# Fitting an antibody to a bacterial CAP domain

A phenylalanine with two tyrosines and a histidine nearby marks an aromatic loop on the target, a CAP domain-containing protein from Sporomusa. The binder is an antibody Fv. All structures and outcomes here are computed, with each mutation's effect judged from a predicted complex rather than measured.

Target sequence: MNKDRADNGLTALKSNVQLTKLAEDYAQDMIKRGYFSHYNPEGLSPFQRMNNAGITYKTAGENLAINTSVAAAEKAFMNSSGHRANILNSTYTDVGVGVVRSPGGSVYVVQEFISK

Starting design: VH: EVQLQESGPSLVKPSQTLSLTCSVTGDSIALEVSSWIRKFPGNKLEYMGYISFSGGTYYHPSLKSRISITRDTSKNQHYLQLSSVTTEDTATYYCANLILGYWGEGTLVTVSA VL: DIVLTQSPATLSVTPGDSVSLSCRASQSEFLELHWYQQKSHESPRLLIKYTDELVSGIPSRFSGSGSGTDFTLSINSVETEDFGMYFCQQNSYLPYTFGGGTKLEIK

Backbone model:
Amino acid sequence: MNKDRADNGLTALKSNVQLTKLAEDYAQDMIKRGYFSHYNPEGLSPFQRMNNAGITYKTAGENLAINTSVAAAEKAFMNSSGHRANILNSTYTDVGVGVVRSPGGSVYVVQEFISK
Amino acid sequence: EVQLQESGPSLVKPSQTLSLTCSVTGDSIALEVSSWIRKFPGNKLEYMGYISFSGGTYYHPSLKSRISITRDTSKNQHYLQLSSVTTEDTATYYCANLILGYWGEGTLVTVSA
Amino acid sequence: DIVLTQSPATLSVTPGDSVSLSCRASQSEFLELHWYQQKSHESPRLLIKYTDELVSGIPSRFSGSGSGTDFTLSINSVETEDFGMYFCQQNSYLPYTFGGGTKLEIK
Repeated sequence: MNKDRADNGLTALKSNVQLTKLAEDYAQDMIKRGYFSHYNPEGLSPFQRMNNAGITYKTAGENLAINTSVAAAEKAFMNSSGHRANILNSTYTDVGVGVVRSPGGSVYVVQEFISK
Repeated sequence: EVQLQESGPSLVKPSQTLSLTCSVTGDSIALEVSSWIRKFPGNKLEYMGYISFSGGTYYHPSLKSRISITRDTSKNQHYLQLSSVTTEDTATYYCANLILGYWGEGTLVTVSA
Repeated sequence: DIVLTQSPATLSVTPGDSVSLSCRASQSEFLELHWYQQKSHESPRLLIKYTDELVSGIPSRFSGSGSGTDFTLSINSVETEDFGMYFCQQNSYLPYTFGGGTKLEIK
């Protein structure tokens, strides 16, 4: 992620402990309850989940993937215009990355972005 | 490469249970969030529900009382059961992985007396 | 449920024409919209994912655009193999939903 930002002339995102926990918890919930969506089964958006976790921000974004590996997920994000735009957003300052392997062997990758 | 193939009877009588099998080959990601979709006469598509590799399910609220999706991970198969069918359930049934955008060939199921 | 409204229902064109197919969504927050082609007796084929991302192996005459609630699939210089049904689809909100389809047919 930050290598891709550096390659595009952007400053590194700061790793954020609260966002990392949020991202890991969401990846685990998607695996446990069997869904893949920005909205959980209760209908909560990434913004609402951040707010419920007490995370403050000016702007926010989220990337989701299921892939065979973390490296494959990052490559796929960079090849997707919408996902790449989140990774390369010059406004974001902080990131949390959740990586959880499902019982089937796939990895669920969640990236949570904020600007402060 | 991922392949999906539906199988099951093409004719079901009203009030019976429609049962279909989806066989999946290829990458293990193809077994995450396994979906069933049907296409009615007139080309309307309806999302029916999914089962994940971990066993979590989602059913469309309009079908919730009649639908069951199950799986056998050892066979790379998942199954659709739709009970109490009527002629309005006549459709082409697809299994699909919407993350990858891959669909089976579809199987026409006719509900007729 | 997110309602996807496609227009027109039918487009009659001559090969070589350029066309645009419309999909309007009932809401736009975190909406991820995809486009499928389905020819007679075939399964749906994914063309465009995430509004504008062309799927590998799909001809470059296909493109997607859109923002908010308004999305467009464009075909530059329609070829004879392009005739068939086109659906928009969203998988951001459960239940996942499809548009009613646009039939692209020869004039």

HC and LC mark the antibody's heavy and light chains, each numbered sequentially; residues without either label belong to the target. Each candidate is built from and compared with the working design, the best so far.

## 1. HC Y50F

HC Tyr50 lies against Gly34 and Tyr35 and hydrogen-bonds to their backbone. What happens without its hydroxyl?

Predicted binding is essentially unchanged, and the working design stays. Phenylalanine loses the bonds but keeps the packing, suggesting that the ring matters more.

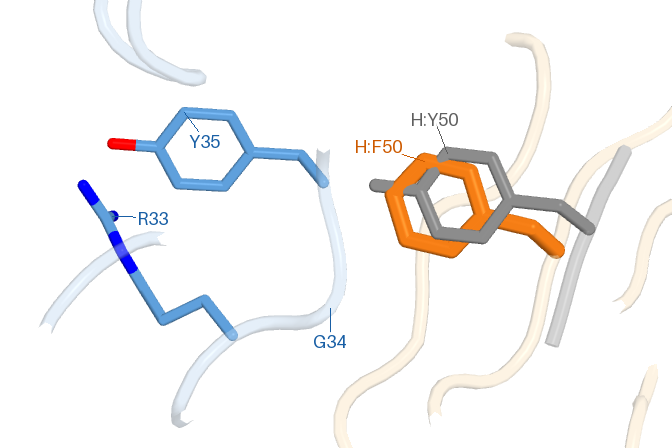
HC Y50F beside target Arg33, Gly34 and Tyr35, with the old side chain gray, the new one orange and the target blue. Throughout, dashed lines are the polar contacts of just the one model drawn; the description keeps to bonds found in a majority of the models.

## 2. HC Y58F/LC E53D

HC Tyr58 has no steady target contact, while LC Glu53 touches and hydrogen-bonds to Ser80. How does trimming both fare?

The pair is predicted to strengthen binding and becomes the working design. HC Phe58 still makes no steady contact. LC Asp53 keeps the Ser80 contacts and adds a bond to the Ser81 backbone, a possible source of the gain.

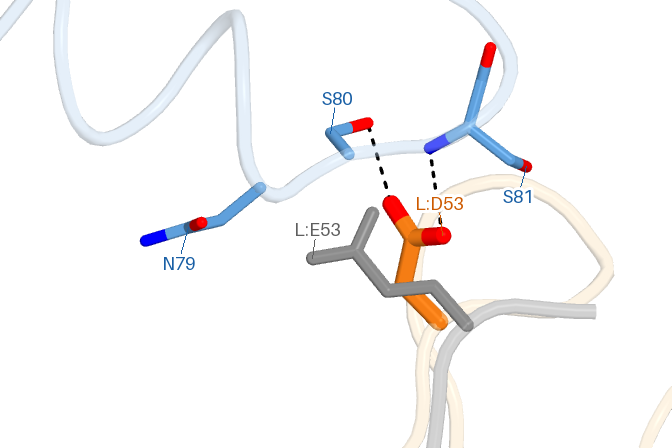
LC E53D with target Asn79, Ser80 and Ser81.

## 3. LC D53E

LC Asp53 bonds to Ser80 and Ser81. What if glutamate returns while HC Phe58 remains?

This is predicted to weaken binding, so aspartate stays. Glutamate retains only the Ser80 hydrogen bond. The shorter acid seems to place its carboxylate better against these serines.

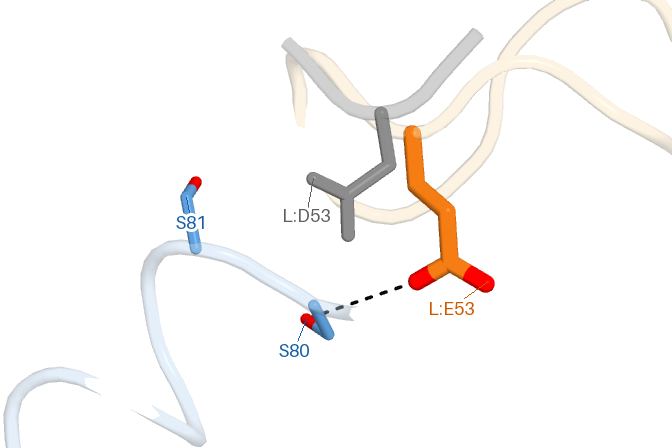
LC D53E with target Ser80 and Ser81.

## 4. LC E29A/D53P

LC Glu29 hydrogen-bonds to Tyr39 and touches Phe47; LC Asp53 engages Ser80 and Ser81. What do alanine and proline do here?

Together they are predicted to weaken binding severely and are dropped. The model cannot place the antibody confidently. Lost polar contacts or proline's backbone constraint could be responsible.

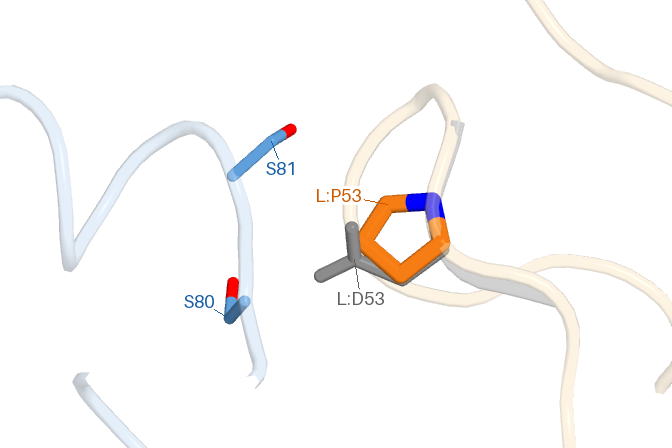
LC D53P, laid onto the earlier design's pose, with target Ser80 and Ser81.

## 5. HC G56D/LC L94V

HC Gly56 grazes Arg33, and LC Leu94 brushes Tyr35. How do an added charge and a smaller hydrophobe fare?

The candidate is set aside, as it is predicted to weaken binding sharply. HC Asp56 forms a salt bridge with Lys32 and meets Arg33, while LC Val94 skims Pro41. Elsewhere, LC Glu32 loses His38 and LC Glu29 loses Phe47, which may outweigh the salt bridge.

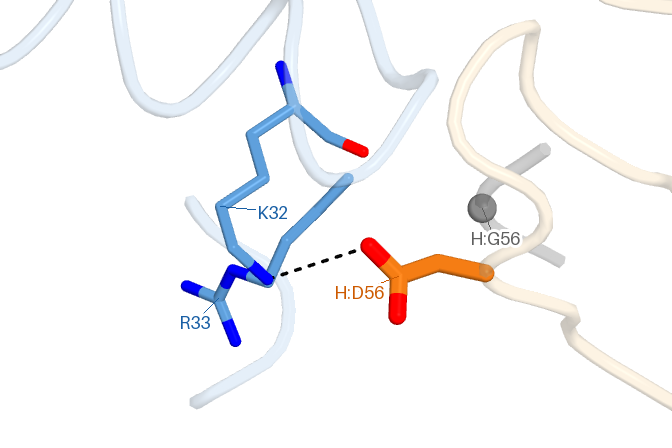
HC G56D with target Lys32 and Arg33.

## 6. HC S28A/S52R

HC Ser28 bonds to the Gly104 backbone, and HC Ser52 rests against Gly34. What follows from replacing both?

The changes are predicted to weaken binding greatly and are discarded. No reliable pose emerges. Alanine lacks the hydroxyl and arginine may crowd the loop, but their effects cannot be separated.

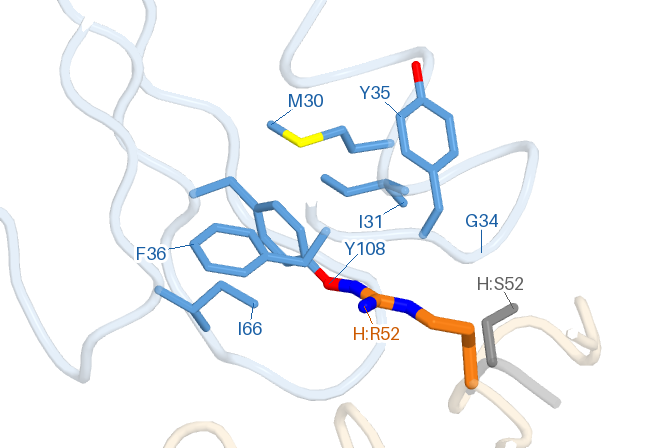
HC S52R with target residues including Gly34, Tyr35 and Phe36.

## 7. HC I99H

HC Ile99 sits against Phe36 and Ile66. How does a polar ring compare?

Histidine is predicted to strengthen binding and joins the working design. It keeps both contacts and adds Tyr35, so its flat ring plausibly suits the aromatic loop.

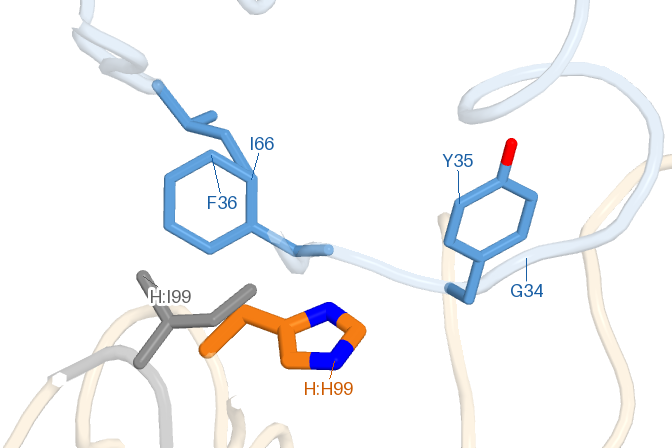
HC I99H with target Gly34, Tyr35, Phe36 and Ile66.

## 8. HC V33T

HC Val33 touches Gly34. What does a hydroxyl in place of one methyl do?

The swap is predicted to strengthen binding and is carried forward. Threonine hydrogen-bonds to the Gly34 backbone, apparently gaining a polar partner without extra bulk.

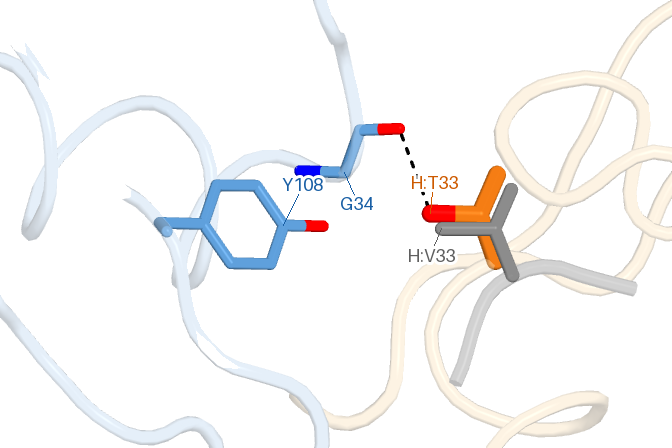
HC V33T with target Gly34 and Tyr108.

## 9. LC Y96L

LC Tyr96 hydrogen-bonds to the Phe36 backbone. What happens with leucine?

Binding is predicted to weaken drastically, so tyrosine stays. Leucine finds no steady contact, the pose shifts, and HC Glu32 and HC Thr33 lose bonds. The tyrosine probably helps position the whole antibody.

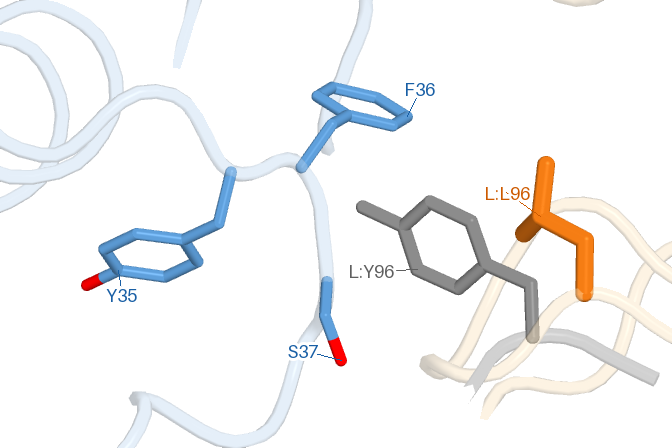
LC Y96L with target Tyr35, Phe36 and Ser37.

## 10. HC S28R/LC S92I

HC Ser28 now only brushes Gly104, and LC Ser92 bonds backbone to backbone with Tyr39. What do larger residues bring?

They are predicted to weaken binding substantially and are not kept. HC Arg28 still only brushes Gly104. LC Ile92 touches His38, but its backbone bonds to Ser37 instead. HC Thr33 also loses its Gly34 bond, hinting at a disturbed fit.

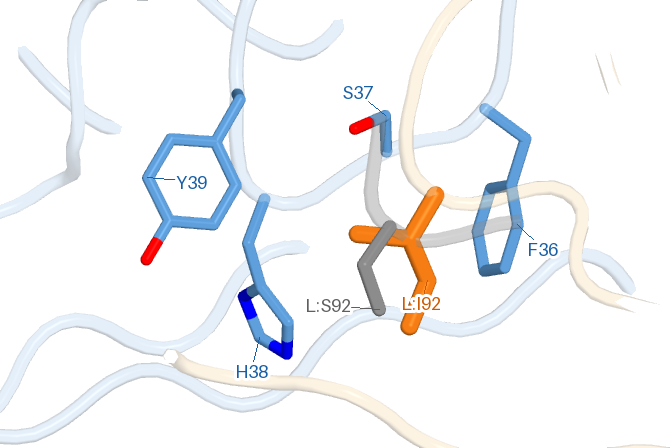
LC S92I with target Phe36, Ser37, His38 and Tyr39.

## 11. LC Y50F/Y93K

LC Tyr50 touches His83 and bonds through its backbone to Ser80; LC Tyr93 leans on Tyr39. How does replacing both tyrosines turn out?

Both mutations enter the working design, since together they are predicted to strengthen binding. LC Phe50 keeps its contacts and adds Phe36, while LC Lys93 still lies along Tyr39. LC Ser92 gains a backbone bond with His38. Closer packing may help, though neither mutation can claim the credit alone.

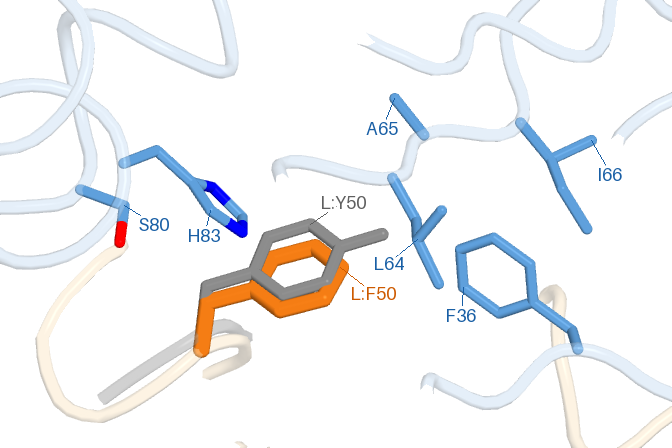
LC Y50F with target residues including Phe36, Ser80 and His83.

## 12. HC T33Y/L100M

HC Thr33 bonds to the Gly34 backbone, and HC Leu100 touches Ile66. What do tyrosine and methionine make of these positions?

This pair is predicted to weaken binding heavily and is dropped. HC Tyr33 trades the Gly34 bond for contact with Tyr35, and HC Met100 has no steady partner. Either loss could contribute.

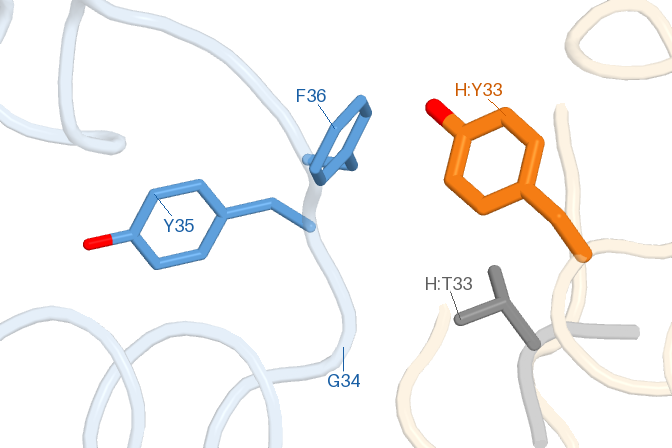
HC T33Y with target Gly34, Tyr35 and Phe36.

## 13. HC H99L

HC His99 contacts Tyr35, Phe36 and Ile66, and in the working design also bonds to the Phe36 backbone. How does leucine compare?

Leucine is predicted to weaken binding, so histidine remains. Like the original isoleucine, it reaches only Phe36 and Ile66. Hydrophobic bulk alone seems a poor substitute for a ring that can hydrogen-bond.

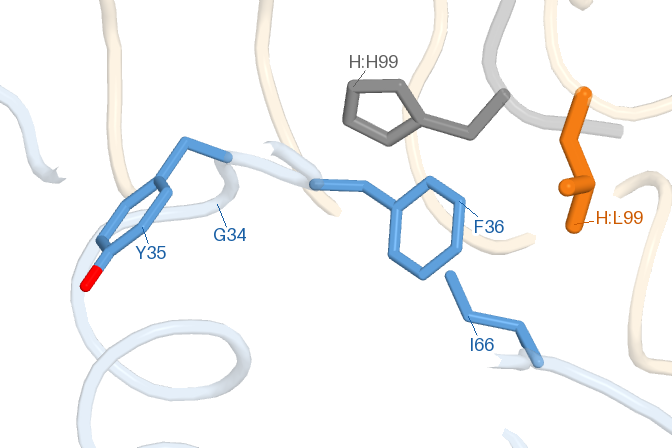
HC H99L with target Gly34, Tyr35, Phe36 and Ile66.

## 14. LC D52Q/Y96F

LC Asp52 bonds to Ser81's side chain and backbone, and LC Tyr96 to the Phe36 backbone. What do glutamine and phenylalanine do?

The combination is predicted to weaken binding and is left behind. LC Gln52 keeps only the side-chain bond, and LC Phe96 touches Ser37 without bonding to Phe36. Both give up a bond to target backbone, a likely cost.

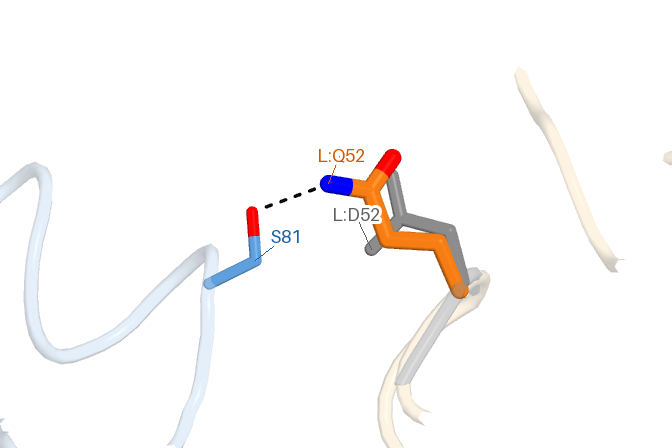
LC D52Q with target Ser81, the old binder laid onto the new pose.

## 15. LC D52Y/S92D

LC Asp52 holds Ser81, while LC Ser92 pairs with the backbone of His38 and Tyr39. What if these become tyrosine and aspartate?

Binding is predicted to weaken steeply, and the working design stands. LC Tyr52 touches Ser81 and Gly82 without hydrogen bonds. LC Asp92 keeps the Tyr39 bond but merely touches His38, which LC Glu32 stops bonding to. The added packing apparently cannot replace these bonds.

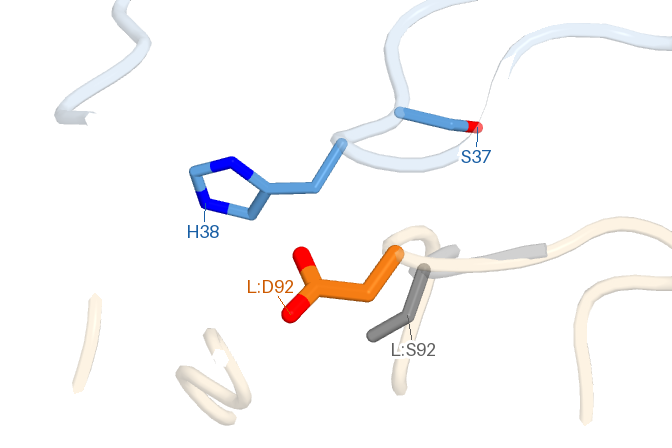
LC S92D with target Ser37 and His38.

## 16. HC E32Y

HC Glu32 hydrogen-bonds to Ser102, Ser106 and the backbone of Gly105 and Ser106. How does an aromatic side chain fare?

Tyrosine is predicted to weaken binding and is not adopted. It makes no steady contact, although HC Leu31 picks up Pro103 and Gly104. This turn seems better served by a carboxylate that accepts several bonds.

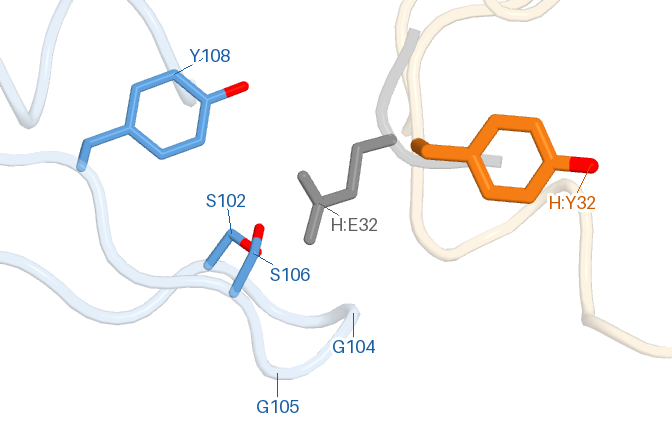
HC E32Y with target Ser102, Gly104, Gly105, Ser106 and Tyr108.

## 17. HC H99I/LC K93Y

HC His99 engages Tyr35, Phe36 and Ile66, and LC Lys93 lies along Tyr39. What happens when both revert to their starting residues?

The reversal is predicted to weaken binding greatly, so it is discarded. HC Ile99 loses Tyr35 and the Phe36 backbone bond, while LC Tyr93 keeps Tyr39. This fits the earlier preference for histidine, but leaves lysine's share unresolved.

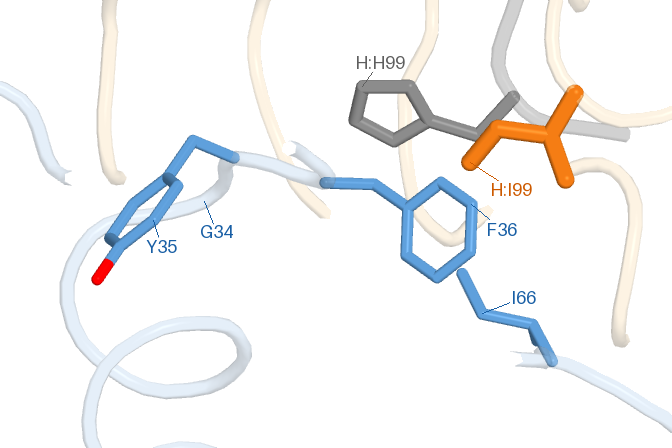
HC H99I with target Gly34, Tyr35, Phe36 and Ile66.

## What this target wants

Candidate 11 is the best overall, carrying HC V33T/Y58F/I99H and LC Y50F/E53D/Y93K. Its interface is confidently modelled, and it is predicted to bind far more strongly than the starting design.

Final design: VH: EVQLQESGPSLVKPSQTLSLTCSVTGDSIALETSSWIRKFPGNKLEYMGYISFSGGTFYHPSLKSRISITRDTSKNQHYLQLSSVTTEDTATYYCANLHLGYWGEGTLVTVSA VL: DIVLTQSPATLSVTPGDSVSLSCRASQSEFLELHWYQQKSHESPRLLIKFTDDLVSGIPSRFSGSGSGTDFTLSINSVETEDFGMYFCQQNSKLPYTFGGGTKLEIK

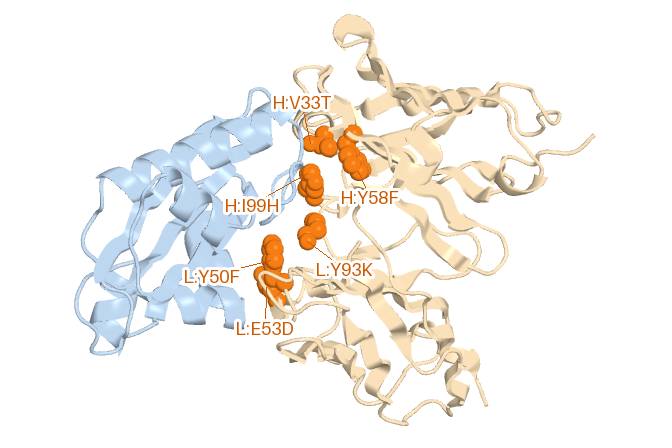
The final complex, target pale blue and binder pale orange, with side chains that differ from the start as orange spheres.

The predictions favor a binder that hydrogen-bonds to the backbone of the Gly34–Tyr39 loop while packing against its rings. The clearest preferences are threonine at HC 33, histidine at HC 99 and tyrosine at LC 96. At HC 50, either tyrosine or phenylalanine serves. LC Phe30 covers His38, Tyr39 and Phe47 but is never varied, and LC Phe50 and LC Lys93 are favored as a pair.

On the flanks, the predictions favor acids: glutamate at HC 32 for the Ser102–Ser106 turn, and aspartate at LC 53, although its final modelled contact is with Asn79. Paired mutations lend more tentative support to LC Asp52 at Ser81, HC Leu100 at Ile66, and serines at HC 28, HC 52 and LC 92.

The predictions argue against trading these hydrogen bonds for hydrophobic bulk, enlarging the small residues beside the loop, or accepting a new salt bridge at the expense of established contacts.